Scientist: What surface of the target does the binder cover?

Colleague: A helix and neighbouring strands of a polyketide dehydratase from Actinomycetes, where hydrophobic side chains mix with glutamines. The structures and outcomes we discuss are all computed, not measured.

Scientist: The target sequence is MFLRSMFAVSAEMGALSGHLPERGLIPGVILPGSHTMQAFAQSGVLLYQLSSAPLADDEATLVGTVKSRFLAPVVPGDQVVLDVRADRHSGRTFAFSAGVTVAGRPVAAFRGAMSRVRLDPAGARPW

Our first template, the design each variant is compared with, is this 67-residue minibinder: DLYWLPGYYPSPSSRNAGIFAVAFYQGQIEAVEAQLKTETDEKEREILEKLLRIAQREKRVIEIGLQ

A model of the two together, with the target as the first chain:
């Protein structure tokens, strides 16, 4: 099972950088890789829950690991496409990965894992 | 490189992560709603409706945390 997700990069999502290579020395805004990684994690949450029984009110999904490769910068005006796939679905754990493109050009790749966890009713647990 | 994402970001950026998260799920909601307008296969519609409910729930959870 897989999920395609996408988002458009706005100026508000970008972060300042000192340089946009295609635009010479104009100070530019490059989307921080952390935003693309967050989109990957959120897409994994959707894919996991789509392929699983509904979460109970005291359950959550928790992304535990992410391995990332950033292949090209992402700038305002780009539409980022994530093609997310389930690699392993075993009990309460879920391994997933994505290729990330802008106009067909690879910009990132991700691999990650998440767990379905029960929230502590006390609320004071470490995390 | 790897880094841990369970809702933790450097302090000044934690609200921005929430704003991005809401915008991302809202975009997915809109895309699913658009697909539902033209999808006629009953099994695909069931999948899309399930996805819609999941995205709406996850969006609401984040919105509550931003208040």
């Amino acid at each position: 099972m897989f999920l395609r997700s996408m988002f458009a990069v706005s100026a508000e999502m970008g972060a300042l950088s000192g340089h946009l290579p295609e635009r010479g020395l104009i100070p530019g805004v490059i989307l921080p890789g952390s935003h693309t990684m967050q989109a990957f994690a959120q897409s994994g949450v959707l894919l996991y829950q789509l392929s699983s029984a509904p979460l109970a009110d005291d359950e959550a999904t928790l992304v535990g690991t992410v391995k990332s490769r950033f292949l090209a910068p992402v700038v305002p005006g780009d539409q980022v496409v994530l093609d997310v796939r389930a690699d392993r679905h075993s009990g309460r754990t879920f391994a997933f990965s994505a290729g990330v493109t802008v106009a067909g050009r690879p910009v990132a790749a991700f691999r990650g894992a998440m767990s379905r966890v029960r929230l502590d009713p006390a609320g004071a647990r470490p995390w | 490189d790897l880094y841990w994402l369970p809702g933790y970001y450097p302090s000044p950026s934690s609200r921005n992560a929430g704003i991005f998260a809401v915008a991302f799920y809202q975009g997915q909601i809109e895309a699913v709603e658009a697909q539902l307008k033209t999808e006629t296969d009953e099994k695909e519609r069931e999948i899309l409706e399930k996805l819609l409910r999941i995205a709406q729930r996850e969006k609401r959870v984040i919105e509550i945390g931003l208040q």

What happens with D1H+I54W?

Colleague: A large predicted loss. Binder D1, in a loop, has no stable contact, but I54 in helix 2 nestles against target L46, Q49 and L50. The variant cannot be placed reliably. Tryptophan may be too bulky there, though the two edits aren't separated.

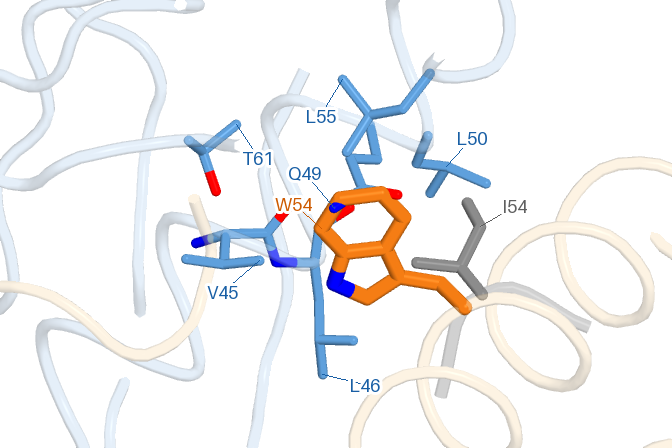
I54W laid onto the earlier pose near target L46, Q49 and L50, with the old side chain gray, the new one orange and target residues blue. These views use one predicted model apiece and draw its polar contacts as dashes; only those that persist from model to model count as bonds in the text.

Scientist: And K50V+I54K, both in helix 2?

Colleague: That scores far below the template, again without a dependable pose. Binder K50 hydrogen-bonds to the backbone of target L50 and S52, which a valine side chain cannot do. Lysine at 54 would also bring charge against the target's leucines. Either could hurt.

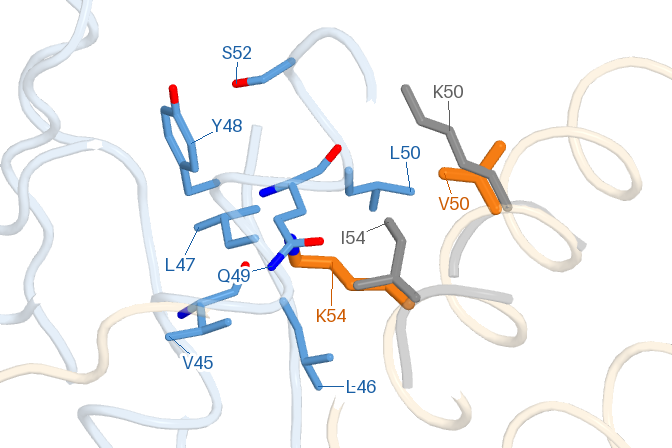
K50V+I54K laid onto the earlier pose, near target L46, Q49, L50 and S52.

Scientist: How about D1A+Y25R?

Colleague: It is computed to be unfavorable. Binder Y25, in helix 1, rests on target Q42 and L46. Arginine keeps both and adds hydrogen bonds to Q42, while the pose shifts and the new alanine only grazes target M1 and F2. Extra hydrogen bonds don't guarantee a gain.

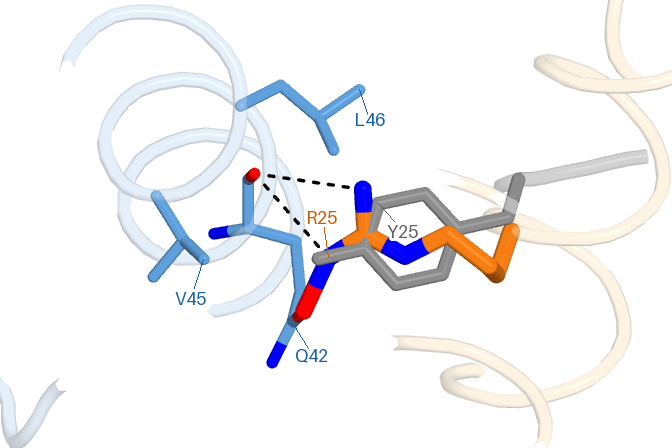
Y25R beside target Q42, V45 and L46.

Scientist: What does Y3S do?

Colleague: It brings a large predicted gain and becomes the template. Neither residue at this loop position holds a contact with the target, so direct contacts don't explain it. The pose changes; perhaps the smaller side chain lets the loop settle differently.

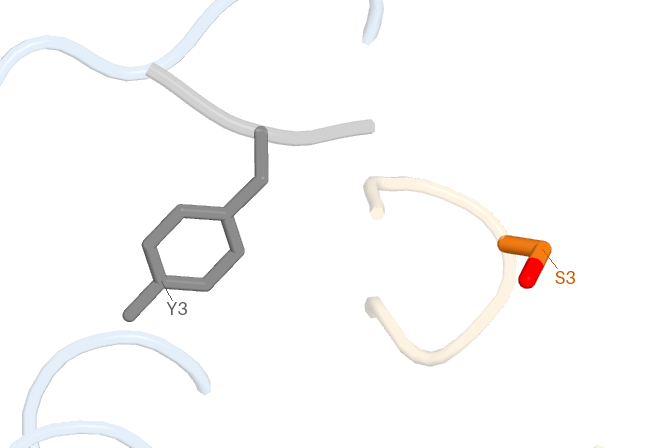
Y3S, with the old binder laid onto the new pose and no target residue close enough to draw.

Scientist: And N16R, in helix 1?

Colleague: It scores level with the template and isn't kept. The asparagine brushes target L16, and the arginine brushes target M13 and H35, trading one marginal contact for another.

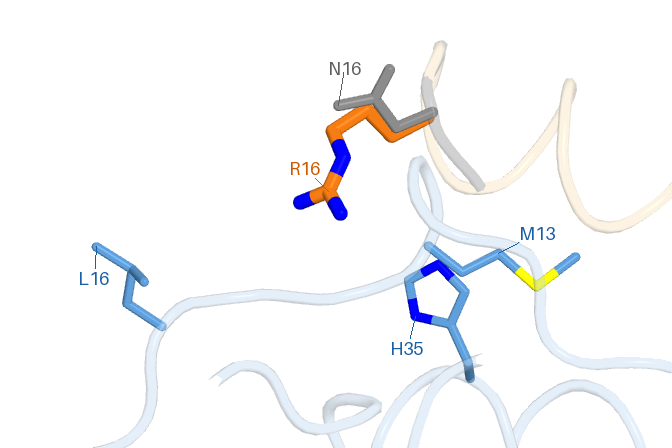
N16R near target M13, L16 and H35.

Scientist: What about F24Y+I47K?

Colleague: By the model, it is less likely to bind. Binder F24, in helix 1, lies against target S5, F7, A39 and Q42. Tyrosine hydrogen-bonds to that serine, but the pose moves and binder Q28 stops packing against it. In helix 2, lysine keeps the isoleucine's contact with target L50. Both edits add polarity beside hydrophobic residues, which may be the cost.

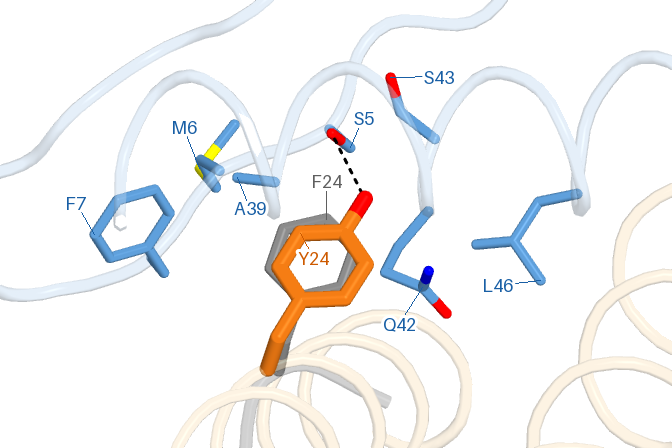
F24Y among target S5, F7, A39, Q42 and S43.

Scientist: How does P6S+A21Q fare?

Colleague: Far below the template. The binder's loop residue P6 sits against target Q38 and Q42, whereas serine merely skims target L62 and V63. In helix 1, Q21 keeps the alanine's backbone hydrogen bond and now leans on both target glutamines. It may crowd the loop out, or the loop may miss proline's rigidity.

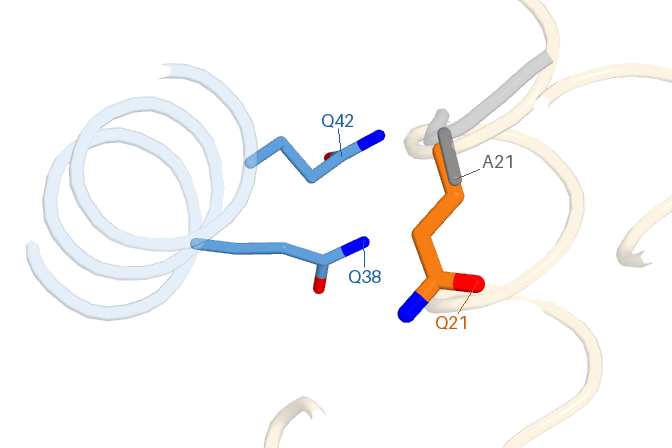
A21Q beside target Q38 and Q42.

Scientist: And L51H, in helix 2?

Colleague: A predicted loss. Leucine covers target L46; histidine instead meets target L50, which binder I47 lets go of. A polar ring is probably a poorer partner for this leucine patch.

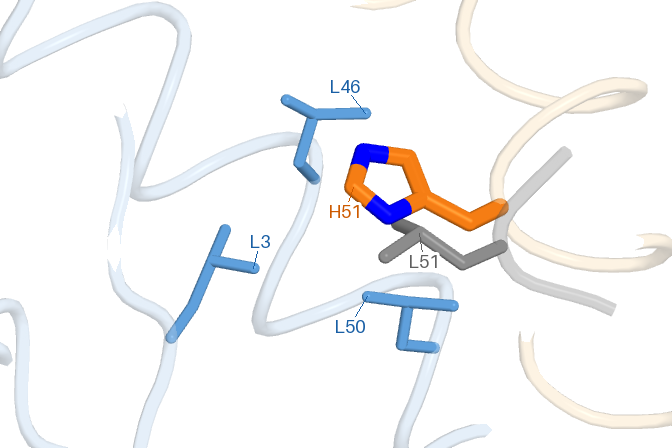
L51H near target L3, L46 and L50.

Scientist: What comes of F20Q+F24T, in helix 1?

Colleague: It is computed to be strongly unfavorable. Binder F20 spans target F7, M13, H35, Q38 and A39, of which glutamine retains only H35. Threonine keeps just target F7 and Q42. The binder shifts, and its Q28 loses a hydrogen bond to the backbone of target M6. The two rings seem to fill space that smaller polar groups cannot.

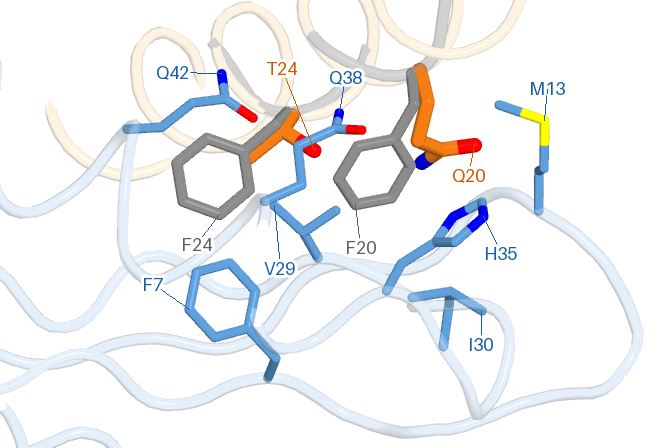
F20Q+F24T near target F7, M13, H35 and Q42, with the old binder laid onto the new pose.

Scientist: And Y9E+A21S?

Colleague: A large predicted loss, with an altered pose. Binder loop residue Y9 lies against target W127, a contact glutamate gives up. Serine keeps the backbone hydrogen bond to target Q42 and adds another bond to it. Lost aromatic packing or added polarity at 21 could be responsible.

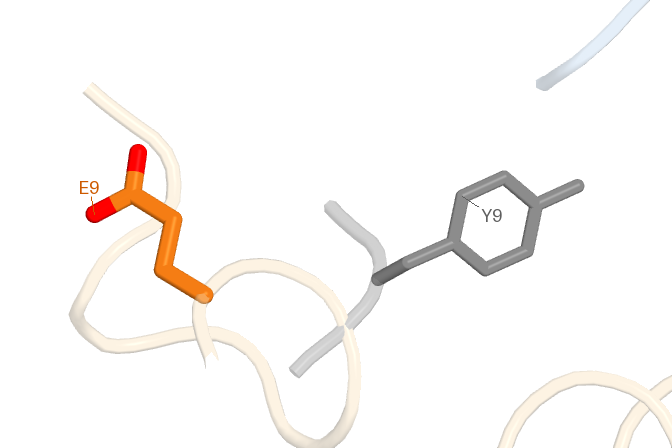
Y9E, with the old binder laid onto the new pose and no target residue within drawing range.

Scientist: What about E58K+I64L, in helix 2?

Colleague: The model makes it much less likely to bind. Binder E58 rests on target V45 and hydrogen-bonds to target Q49, while lysine hardly engages either. Position 64 has no lasting contact before or after. I suspect the charge reversal, which removes a hydrogen-bond acceptor, but it isn't tested alone.

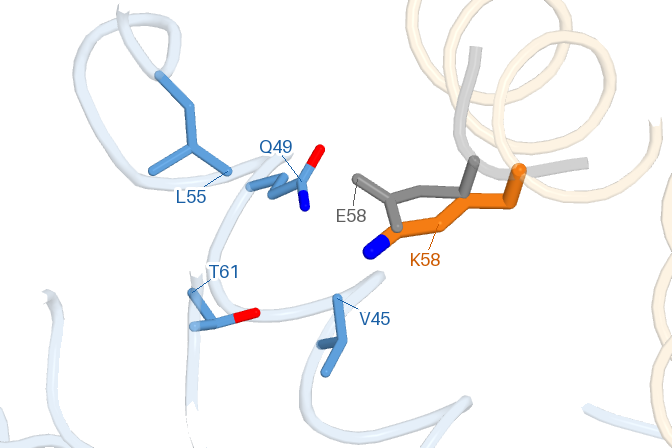
E58K near target V45, Q49, L55 and T61.

Scientist: How does N16R+G27A do?

Colleague: It scores above the template and replaces it. R16 now hydrogen-bonds to the backbone of target M13 and G14. Further along helix 1, alanine reaches target F7, where glycine had no steady contact, and it generally stabilizes helices too. Since N16R alone changes little, the gain appears to need G27A, by itself or together with the arginine.

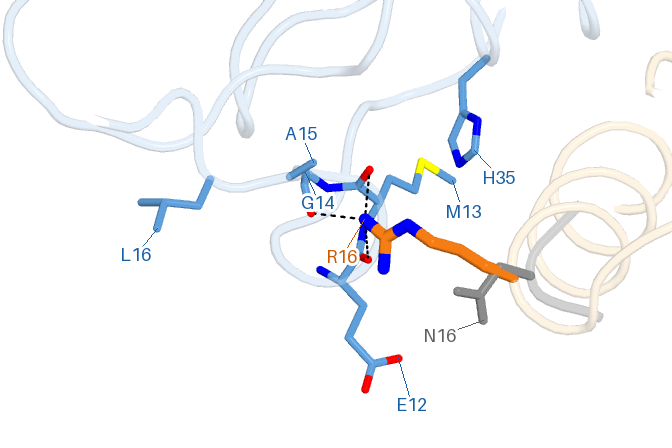
N16R beside target M13, G14, L16 and H35.

Scientist: And E46A?

Colleague: No clear predicted change, so the template stays. Neither side chain at this helix 2 position engages the target. Binder R16 loses its bond to target M13, apparently at little cost.

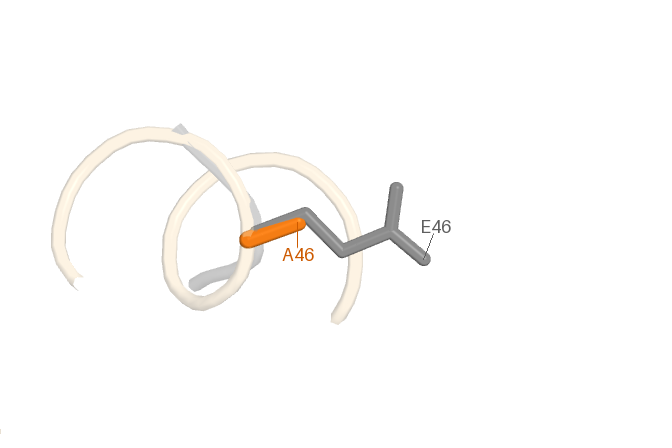
E46A, with no target residue near enough to show.

Scientist: What does P10S do?

Colleague: It is computed to be about neutral and isn't carried forward. This loop proline only grazes target L62, and serine makes no stable contact, so there seems little to lose.

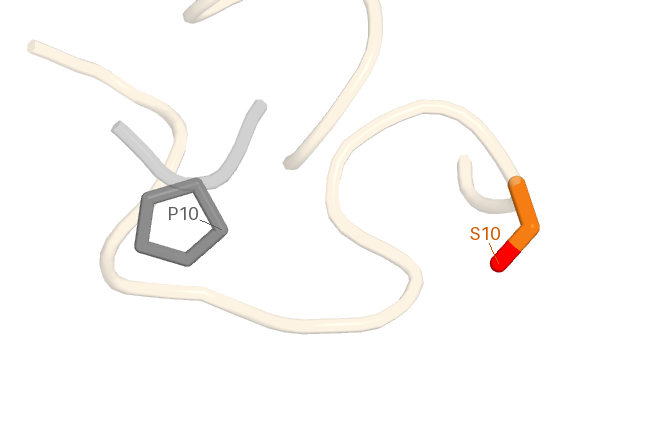
P10S, with the old binder laid onto the new pose and no target residue close enough to appear.

Scientist: And Y25F+I54S?

Colleague: That scores below the template. Phenylalanine preserves the packing on target Q42 and L46. Serine hydrogen-bonds to target Q49 but abandons target L46 and L50. Every variant replacing I54 has fared poorly, suggesting a medium-sized hydrophobic residue fits best, although each carries a second edit.

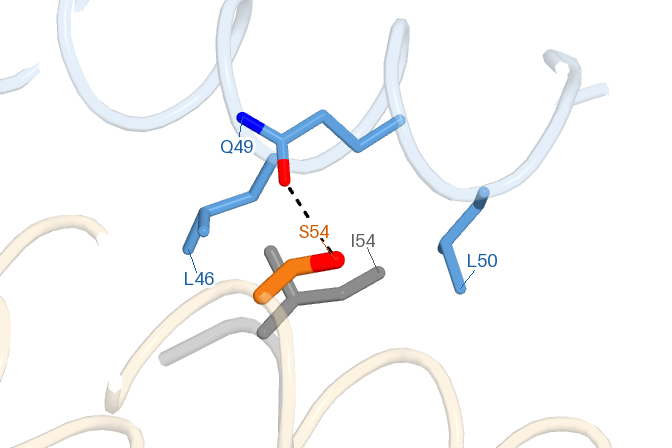
I54S beside target L46, Q49 and L50.

Scientist: How about L5G+F20D?

Colleague: A large predicted loss. Aspartate trades the ring's broad packing for faint contact with target H35 and Q38, and glycine drops the loop's light touch on target V63. The pose shifts, and binder R16 and A17 lose their hydrogen bonds to the target. Charge probably suits this partly hydrophobic site poorly, and a looser loop may contribute.

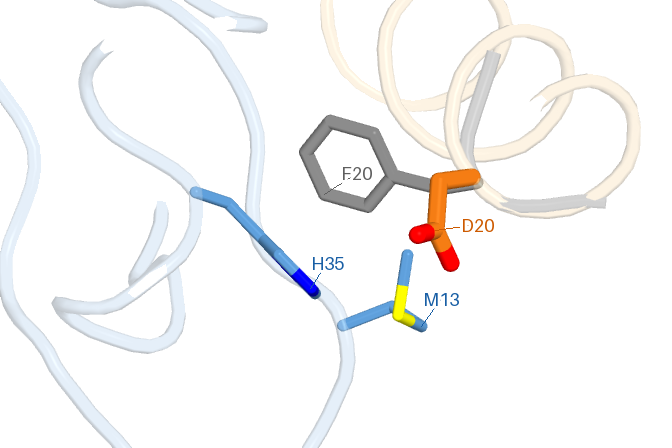
F20D near target M13 and H35, with the old binder laid onto the new pose.

Scientist: What happens with I62D+I64L, in helix 2?

Colleague: The pair is computed to be favorable and becomes the template. Neither isoleucine has a steady contact; afterwards D62 just brushes target Q42, and L64 still has none. But the binder repositions, and its loop residue W4 gains packing on target A41, Q42 and V45, while its R16 and A17 lose hydrogen bonds. Burying the tryptophan may outweigh those bonds, though neither edit can take sole credit.

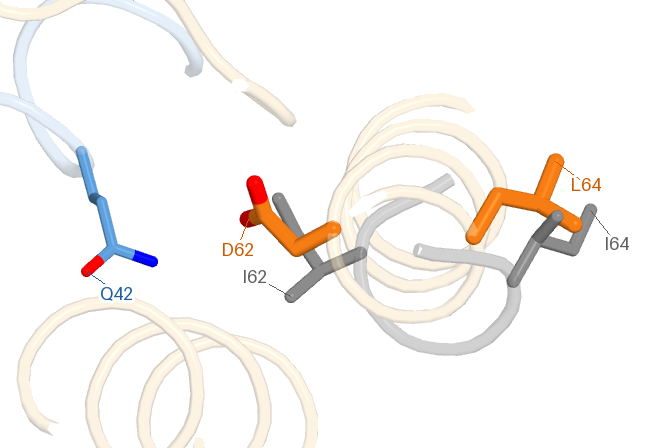
I62D+I64L with target Q42.

Scientist: And Y25L?

Colleague: Less likely to bind, by the model. Leucine still meets target Q42 and L46, and binder D62 gains a hydrogen bond to that glutamine. However, binder W4 loses packing on target Q42, V45 and V63. The tyrosine may help support the arrangement that seats W4.

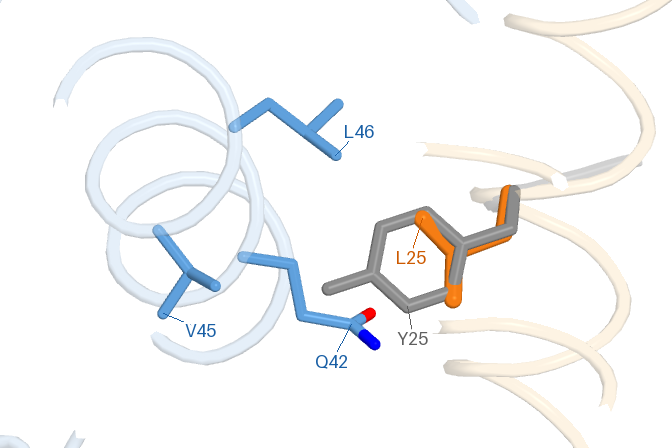
Y25L beside target Q42, V45 and L46.

Scientist: What about Y8L+Q28I?

Colleague: It scores far below the template. In helix 1, isoleucine keeps the glutamine's packing on target S5 and L46 but cannot hydrogen-bond to the backbone of target M6. Loop position 8 swaps a glancing contact with target W127 for one with target V63. The pose moves, and binder W4 loses some packing and its backbone bond to V63. The missing bonds plausibly matter, but the edits aren't separated.

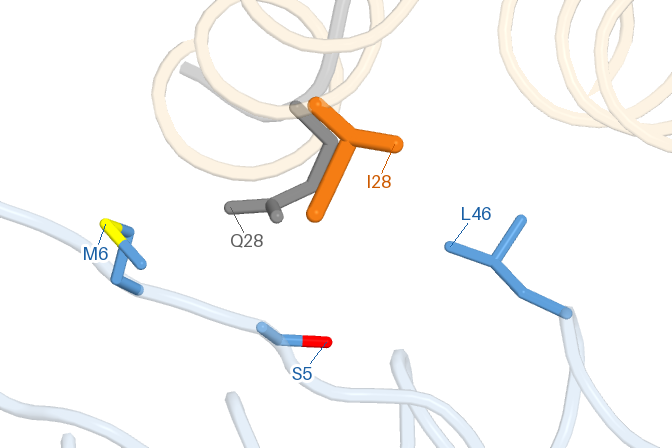
Q28I beside target S5, M6 and L46.

Scientist: Which design comes out best overall?

Colleague: The one carrying Y3S+N16R+G27A+I62D+I64L, a large predicted gain over the start, with a confidently modelled interface. Its sequence is DLSWLPGYYPSPSSRRAGIFAVAFYQAQIEAVEAQLKTETDEKEREILEKLLRIAQREKRVDELGLQ

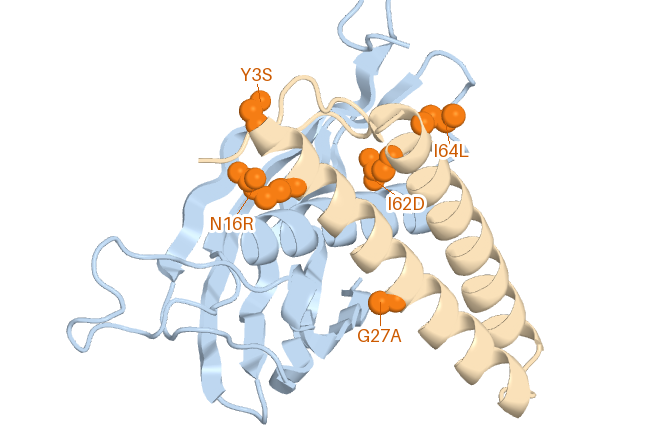
The final complex, with the target pale blue, the binder pale orange and side chains that differ from the start as orange spheres.

Scientist: So what does this target want from a binder?

Colleague: In helix 1, the predictions favor aromatic rings: F20 and F24 around target F7 and A39, and Y25 on target Q42 and L46. They also favor a small A21, and Q28 bonding to the backbone of target M6. Alanine appears preferable to glycine at 27, at least alongside R16.

In helix 2, they favor aliphatic I47, L51 and I54 over the patch formed by target L46 and L50. Hydrogen bonds flank that patch, from binder K50 to the target backbone and from binder E58 to target Q49. In the loop, they favor serine over tyrosine at 3, with W4 lying on the target helix and pairing its backbone with target V63.

They disfavor polar or charged replacements at the hydrophobic positions, even those adding hydrogen bonds, and variants that remove the bonds made by binder Q28, K50 or E58. Much of this rests on paired edits, so the overall pattern is firmer than any single assignment.